# Side-chain replacements in a nanobody designed against a MerR family regulator

The target was a MerR family transcriptional regulator, possibly a single domain of it, from an unclassified Pseudonocardia.

Target sequence: MTDRPPTRANLASTSAAARSLGVHQSTLSRWASTGVVHPEARTVGGHMRWDLQKLRDELEAAGAVLPTSQD

The binder was a 122-residue nanobody (VHH), with residues numbered sequentially rather than by an antibody scheme.

Starting sequence: QVQLVESGGGLVQPGGSLRLSCAASGFTISLGAVGWYRQAPGKQRELVARFTSRRPPSYADSVKGRFTISGDNAKNTVYLQMNSLKPEDTAVYYCNARRLDLGSDAGPDEYWGQGTQVTVSS

In silico complex, binder last:
Amino acid sequence: MTDRPPTRANLASTSAAARSLGVHQSTLSRWASTGVVHPEARTVGGHMRWDLQKLRDELEAAGAVLPTSQD
Amino acid sequence: QVQLVESGGGLVQPGGSLRLSCAASGFTISLGAVGWYRQAPGKQRELVARFTSRRPPSYADSVKGRFTISGDNAKNTVYLQMNSLKPEDTAVYYCNARRLDLGSDAGPDEYWGQGTQVTVSS
């Protein structure tokens, strides 16, 4: 059994990422376009893909207070 | 209105210590990110340390082990303790505060203090 490393296959869509943060998808897209956050990748069709931990880290550096209870 | 007021800068010998303070009003330091940047003559402004209430502080590699950022929520003040100062630490140090409201339509709000001079020279 080979274990796949986390790569683009483990990335979230913009809609899933926005849902995990409790924000509208358009808000996350605007943050990406203004450079507040950076998608990990884009698909051939131009759709953004997100590393959720990196996204949370960038938002906190920008001054967001995120929910802590994933536990 | 948000105000960030820095204090504690000055002239100090190499190896010395200074403690910078950033007193905030109109901004609650536990509800955002507060940090210190510095700009030496002829150089770009660089992040020195960042404090948020939910994560360990982050530091530039050049200051790790020598500088410590901390916050006092009761005084709404963020501190930068600077030890083992070197001439390379000479710069204007700026307090920076950021707040991003997850429910907001806008990008982050960002605020700067006016800066305090730190000079490390014999």
């Amino acid at each position: 059994m080979t274990d796949r490393p986390p790569t683009r296959a483990n990335l979230a869509s913009t809609s899933a990422a926005a849902r995990s943060l409790g924000v509208h998808q358009s808000t996350l897209s605007r943050w990406a376009s203004t450079g507040v956050v950076h998608p990990e990748a884009r698909t051939v069709g131009g759709h953004m893909r997100w590393d959720l931990q990196k996204l949370r880290d960038e938002l906190e550096a920008a001054g967001a207070v995120l929910p802590t209870s994933q536990d | 209105q948000v105000q960030l007021v820095e204090s504690g800068g000055g002239l100090v010998q190499p190896g010395g210590s200074l403690r910078l303070s950033c007193a905030a009003s109109g901004f609650t330091i536990s509800l955002g990110a507060v940090g210190w940047y510095r700009q030496a003559p002829g150089k770009q402004r660089e992040l020195v340390a960042r404090f948020t209430s939910r994560r360990p502080p982050s530091y530039a590699d050049s200051v790790k082990g020598r500088f410590t950022i901390s916050g006092d929520n009761a005084k709404n003040t963020v501190y930068l303790q600077m030890n083992s100062l070197k001439p390379e630490d000479t710069a204007v140090y700026y307090c920076n505060a950021r707040r991003l409201d997850l429910g907001s339509d806008a990008g982050p709000d960002e605020y700067w203090g006016q800066g305090t001079q730190v000079t490390v020279s014999s």

The site on the target comprised a helical patch around Thr27, Arg30 and Trp31, a helix running through Asp57 to Ala62, and the following loop, Gly63 to Leu66. Initially, the binder's CDR2 faced the acidic Asp57 and Glu60, while its CDR3 lay against Trp31 and nearby nonpolar residues. All structures and outcomes here were computed, not measured, and real binding may differ.

Each variant was compared with the parent sequence, the best design up to that point. Replacements always refer to the binder.

## A106D

Predicted affinity for the A106D variant stayed about the same, and the parent sequence was kept. Both alanine and aspartate at this CDR3 position only grazed the target's Trp31, so the added charge apparently mattered little.

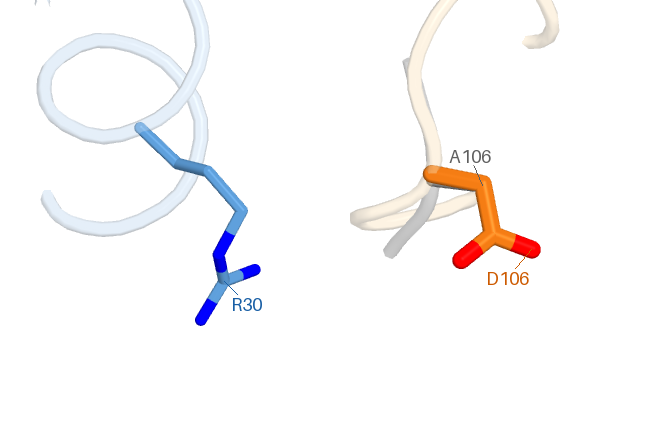
A106D near target Arg30, with the old side chain in gray, the new one in orange and target residues in blue. Dashes in these pictures mark polar contacts in a single prediction; the text follows the consensus of the predictions, so the two can differ.

## R55P

R55P enhanced predicted binding and was carried forward. Arg55 in CDR2 had formed salt bridges with target Asp57 and Glu60, whereas proline made no lasting contact. However, binder Arg54 now paired with Glu60, and binder Ser53 packed against target Val65. Proline restricts the backbone and may have positioned these neighbors favorably.

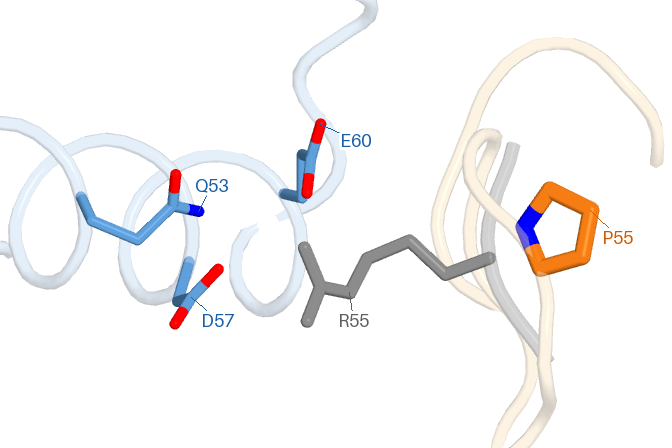
R55P with target Gln53, Asp57 and Glu60.

## S104P

When S104P was made, the binder was predicted to bind far worse, and the variant was dropped. Ser104 in CDR3 had only brushed target Thr27, yet the variant could not be placed reliably on the target. Proline may have forbidden a backbone shape that the loop needed.

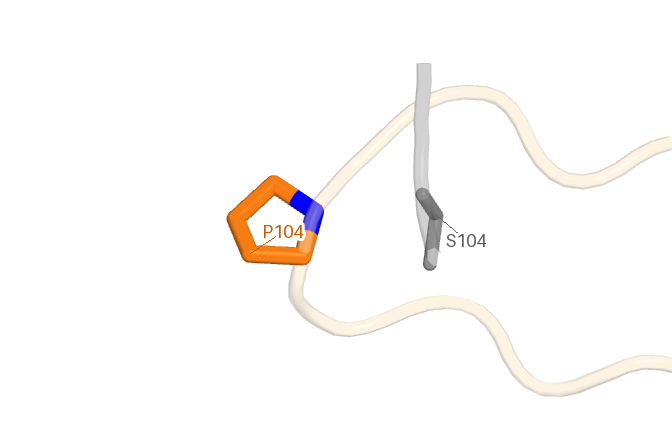
S104P, with the variant laid onto the earlier design's pose.

## S53G

The computed outcome of S53G for engagement of the target was a loss. Ser53 had rested against target Val65, whereas glycine only skimmed Asp57 and Ala61. Binder Thr52 and Arg54 lost their hold on target Glu60, while binder Thr28 and Ser30 in CDR1 gained contacts. A more flexible CDR2 may have let the binder shift. Serine was retained.

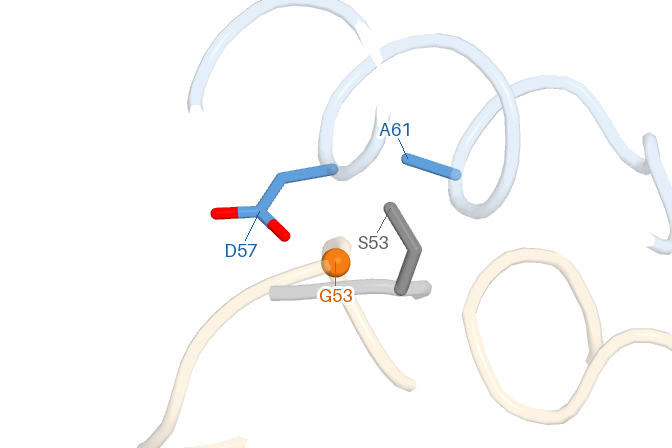
S53G with target Asp57 and Ala61, the old binder laid onto the new pose.

## D105P and G107P

With D105P and G107P together, the binder was expected to bind more tightly, and both entered the parent sequence. Asp105 had hydrogen-bonded to target Thr27 and packed against Arg30. Pro105 packed against both, and the binder's backbone at 104 and 105 gained hydrogen bonds to target Trp31. Pro107 lightly touched target Val36, where glycine had made no stable contact. The prolines may have stiffened CDR3 in a suitable shape, although this variant did not separate their contributions.

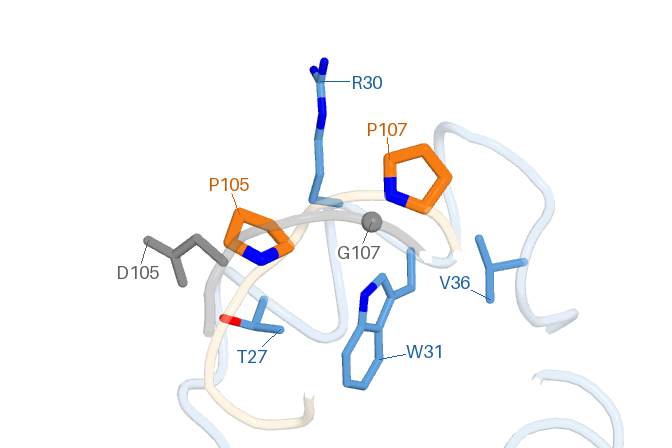
D105P and G107P with target Thr27, Arg30, Trp31 and Val36.

## R98N and S104Y

Predicted affinity for the variant combining R98N and S104Y fell sharply, and neither was kept. In CDR3, Arg98 had packed against target Ala62, and the Ser104 backbone had bonded to target Trp31. The variant had no dependable pose, and either the shortened side chain at 98 or the bulky ring at 104 could have been responsible.

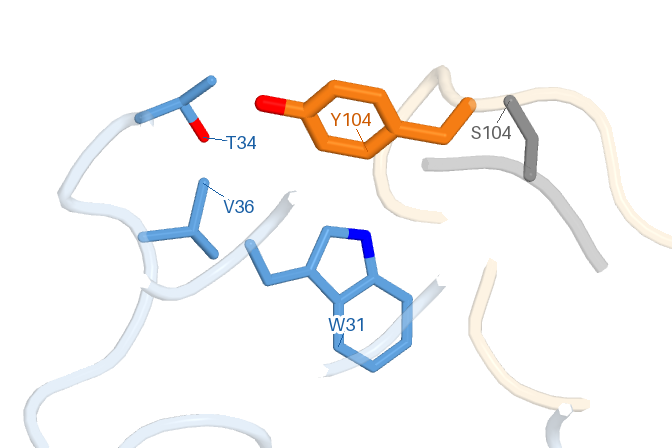
S104Y with target Trp31, Thr34 and Val36.

## G32Y

G32Y greatly diminished predicted binding and was discarded. Gly32 in CDR1 had lain just within reach of target Glu60 and Ala61, but tyrosine found no steady partner. Binder Pro108 left target Ala62, although binder Arg50 and Ser53 gained contacts with Ala61 and Glu60, respectively. The ring probably did not fit so close to the helix.

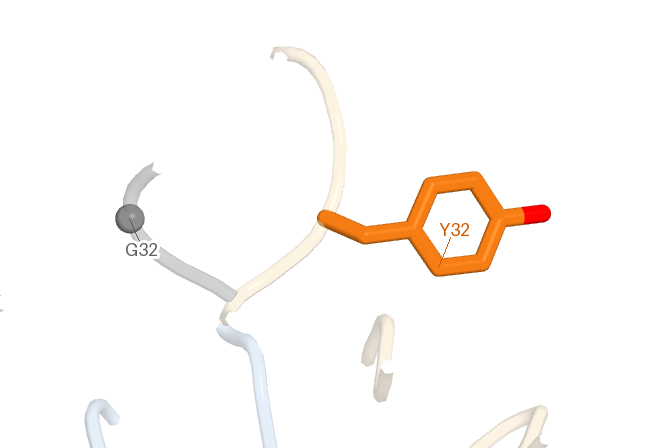
G32Y, with the old binder laid onto the new pose.

## L102W

Once L102W was introduced, the binder was predicted to bind much worse, so leucine stayed. Leu102 in CDR3 had nestled among target Val23, Trp31, Ala64 and Leu66. Tryptophan reached further, to Leu21, Leu59 and Pro67, and hydrogen-bonded to the Leu21 backbone. However, it no longer packed against Trp31, and binder Pro105 lost its backbone bond to that residue. A wider reach apparently could not replace a close fit.

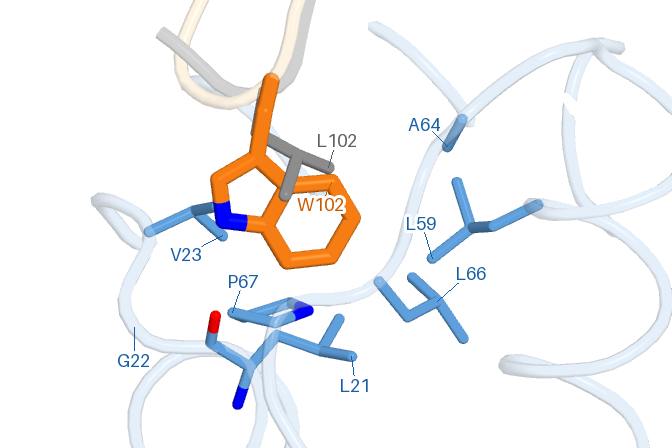
L102W with target residues including Leu21, Val23, Leu59, Ala64 and Leu66.

## L100G

The modelled outcome of L100G was a large loss of engagement, and it was rejected. Leu100 in CDR3 had packed against target Trp31, Ala62 and Ala64, with a backbone-to-backbone hydrogen bond to Gly63. With glycine, no credible complex emerged, suggesting that the leucine was a hydrophobic anchor.

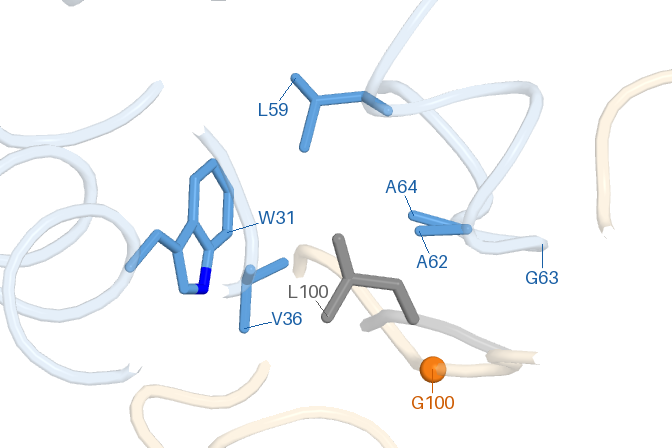
L100G with target residues including Trp31, Ala62, Gly63 and Ala64.

## L31Q

With L31Q, the binder was expected to bind more tightly, and this variant became the parent sequence. Leu31 in CDR1 had made no persistent contact, and glutamine only grazed target Gly63 and Val65. These contacts did not explain the gain, though a polar side chain may suit this peripheral position.

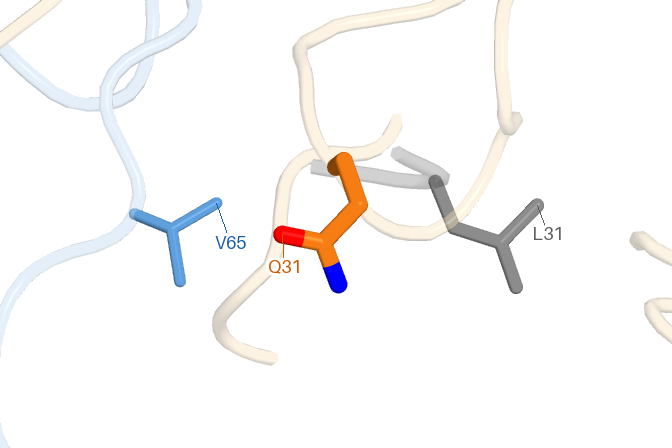
L31Q with target Val65, the old binder laid onto the new pose.

## R54Y and R98N

Predicted affinity for the variant carrying R54Y and R98N dropped steeply, and both arginines were retained. Arg54 had formed salt bridges with target Asp57 and Glu60, whereas tyrosine lay against Glu58 and Ala61. Asn98 lost the arginine's contact with target Ala62, and binder Ala33, Thr52 and Ser53 also lost their packing. R98N had now featured in two large predicted losses, but never alone, so its role remained uncertain.

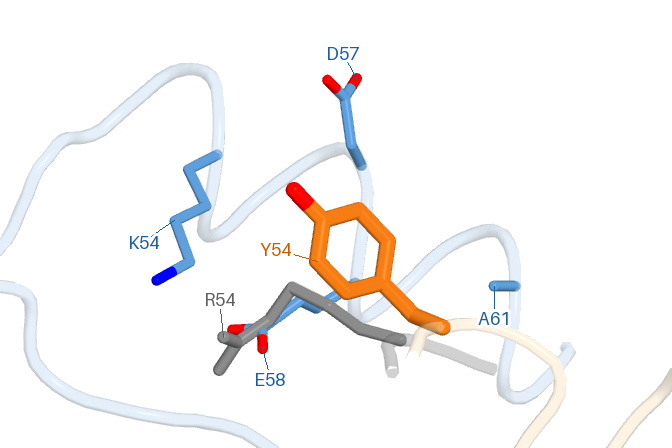
R54Y with target Lys54, Asp57, Glu58 and Ala61, the old binder laid onto the new pose.

## R54N

R54N left predicted binding essentially unaffected, and the parent sequence stood. Asparagine gave up the salt bridges but still packed against target Glu60 and hydrogen-bonded to it. A neutral polar partner for this carboxylate seemed sufficient.

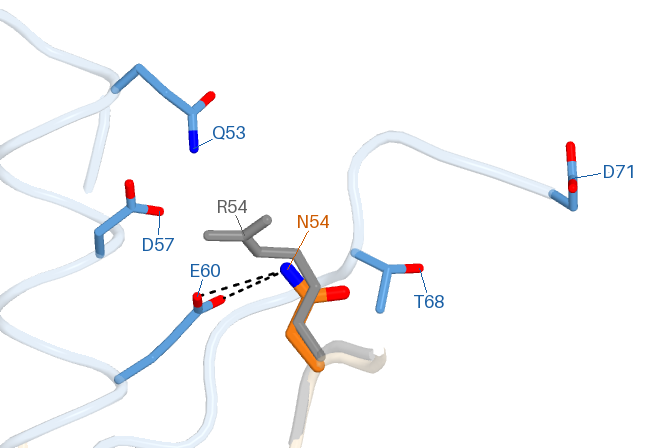
R54N with target residues including Asp57 and Glu60.

## A33V

When A33V was made, the binder was predicted to bind worse, so alanine was kept. Ala33 in CDR1 had sat against target Ala61, whereas valine met Gly63 instead. Binder Ser53 and Arg54 lost packing, and binder Pro105 lost its bond to target Trp31. The branched side chain probably nudged the binder out of register.

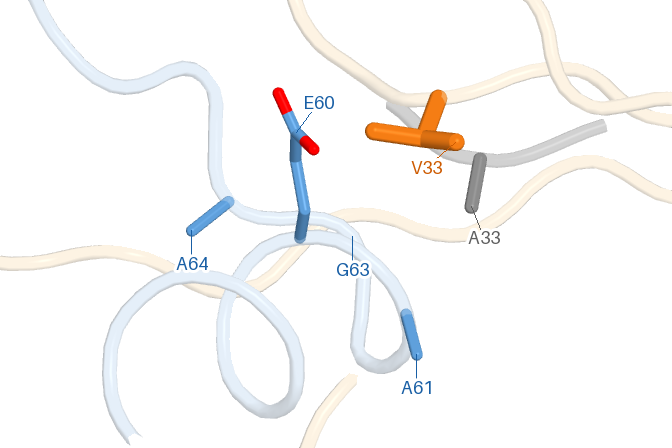
A33V with target Glu60, Ala61, Gly63 and Ala64.

## P105V

The computed outcome of P105V was a loss of engagement, and proline remained. Valine still packed against target Thr27 and Arg30, but the binder's backbone at 104 to 106 no longer bonded to target Trp31. Proline therefore seemed to contribute by shaping the loop, beyond supplying nonpolar surface.

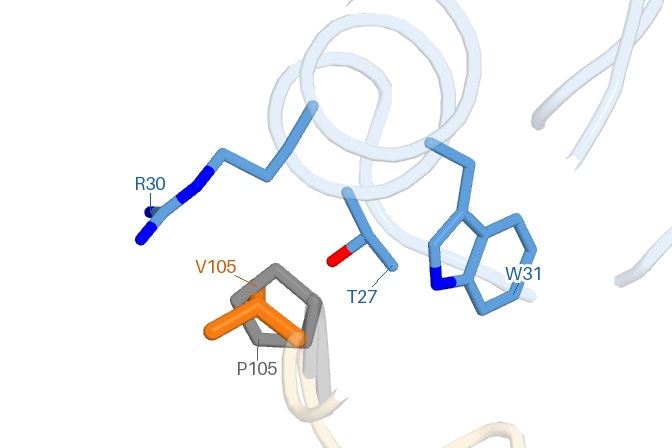
P105V with target Thr27, Arg30 and Trp31.

## S104W

With S104W, the binder was expected to bind far less tightly, and the variant was set aside. Tryptophan only brushed target Thr27 and Trp31, and the backbone bonds from binder positions 104 and 105 to Trp31 disappeared. Together with the proline and tyrosine variants, this suggested that the turn needed a small residue with an unrestricted backbone here.

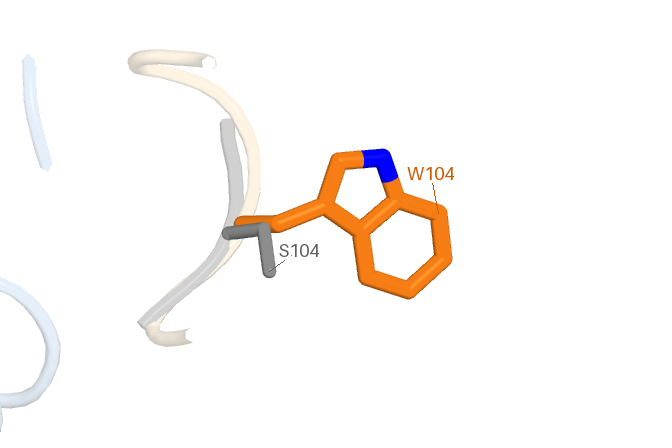
Close-up of S104W.

## R99Y

Predicted affinity for the R99Y variant was about unchanged, and it was not adopted. Both side chains at this CDR3 position made only glancing contact with target Ala62 and Gly63. Binder Pro105 lost its bond to target Trp31, so that bond alone did not appear decisive.

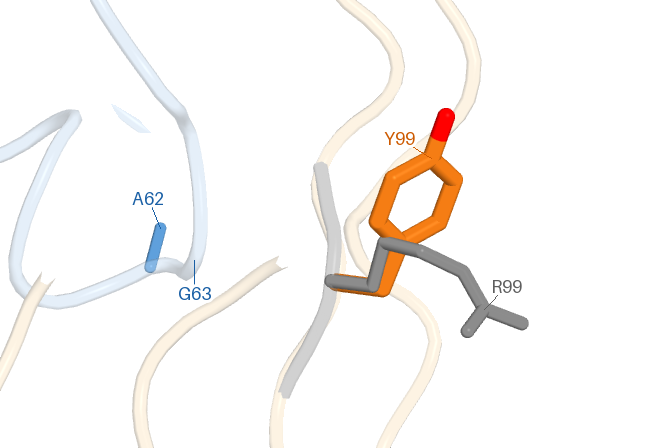
R99Y with target Ala62 and Gly63.

## R54S

R54S had little effect on predicted binding, and arginine stayed. Serine replaced the salt bridges and packing with a hydrogen bond to target Glu60. As with asparagine, a polar link to Glu60 appeared to be enough without a positive charge.

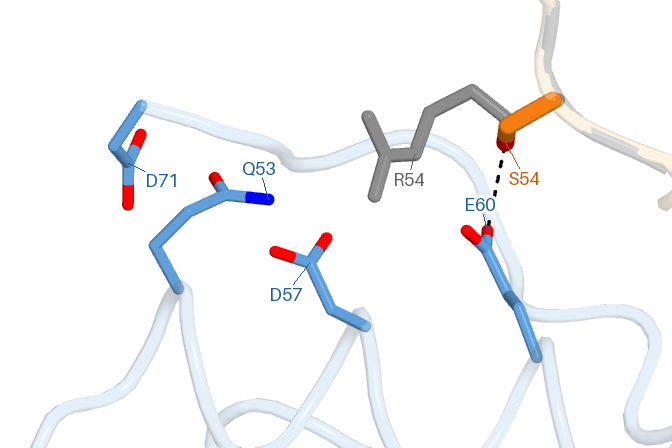
R54S with target Gln53, Asp57, Glu60 and Asp71.

## A106L

When A106L was made, the binder was predicted to bind about equally well, and the parent sequence was kept. Leucine only skimmed target Trp31, and the backbone bonds from binder positions 105 and 106 to it were lost. Since aspartate had also been tolerated, this side chain probably contributed little.

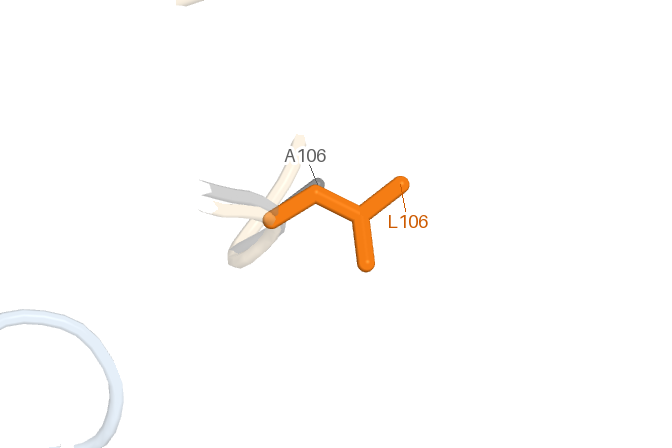
Close-up of A106L.

## The final design and what the target favors

The best design carried L31Q, R55P, D105P and G107P. It was predicted to bind far better than the starting sequence, with a confidently modelled interface.

Final sequence: QVQLVESGGGLVQPGGSLRLSCAASGFTISQGAVGWYRQAPGKQRELVARFTSRPPPSYADSVKGRFTISGDNAKNTVYLQMNSLKPEDTAVYYCNARRLDLGSPAPPDEYWGQGTQVTVSS

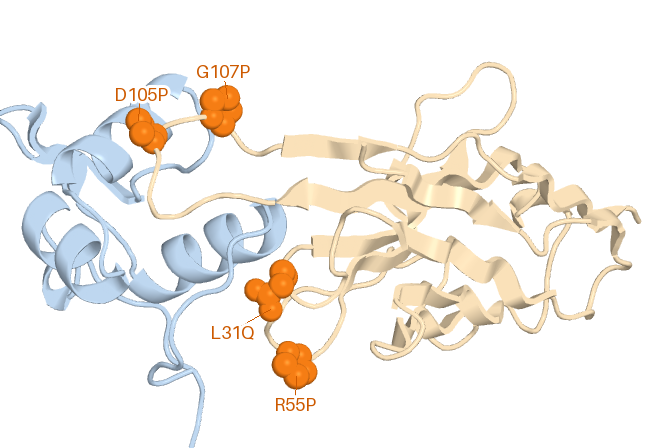
The final complex, with the target in pale blue, the binder in pale orange and side chains differing from the start as orange spheres.

The predictions favored a hydrophobic core built on binder Leu100 and Leu102, fitted around target Trp31 and Ala64, with glycine at 100 and tryptophan at 102 to be avoided. Beside it, they favored serine at 104 and proline at 105, accompanied by Pro107, in a turn that offered its backbone to target Trp31. Proline or an aromatic ring at 104 was disfavored.

Along the target's Asp57 to Ala62 helix, the predictions favored small binder residues, Gly32 and Ala33, and a CDR2 with Ser53 against target Val65 and proline at 55. Binder position 54 accepted arginine, asparagine or serine as a polar partner for target Glu60. Arg98, against target Ala62, seemed prudent to keep, although it was never tested alone. At the margins, glutamine was preferred to leucine at binder position 31, while 99 and 106 tolerated the replacements tried.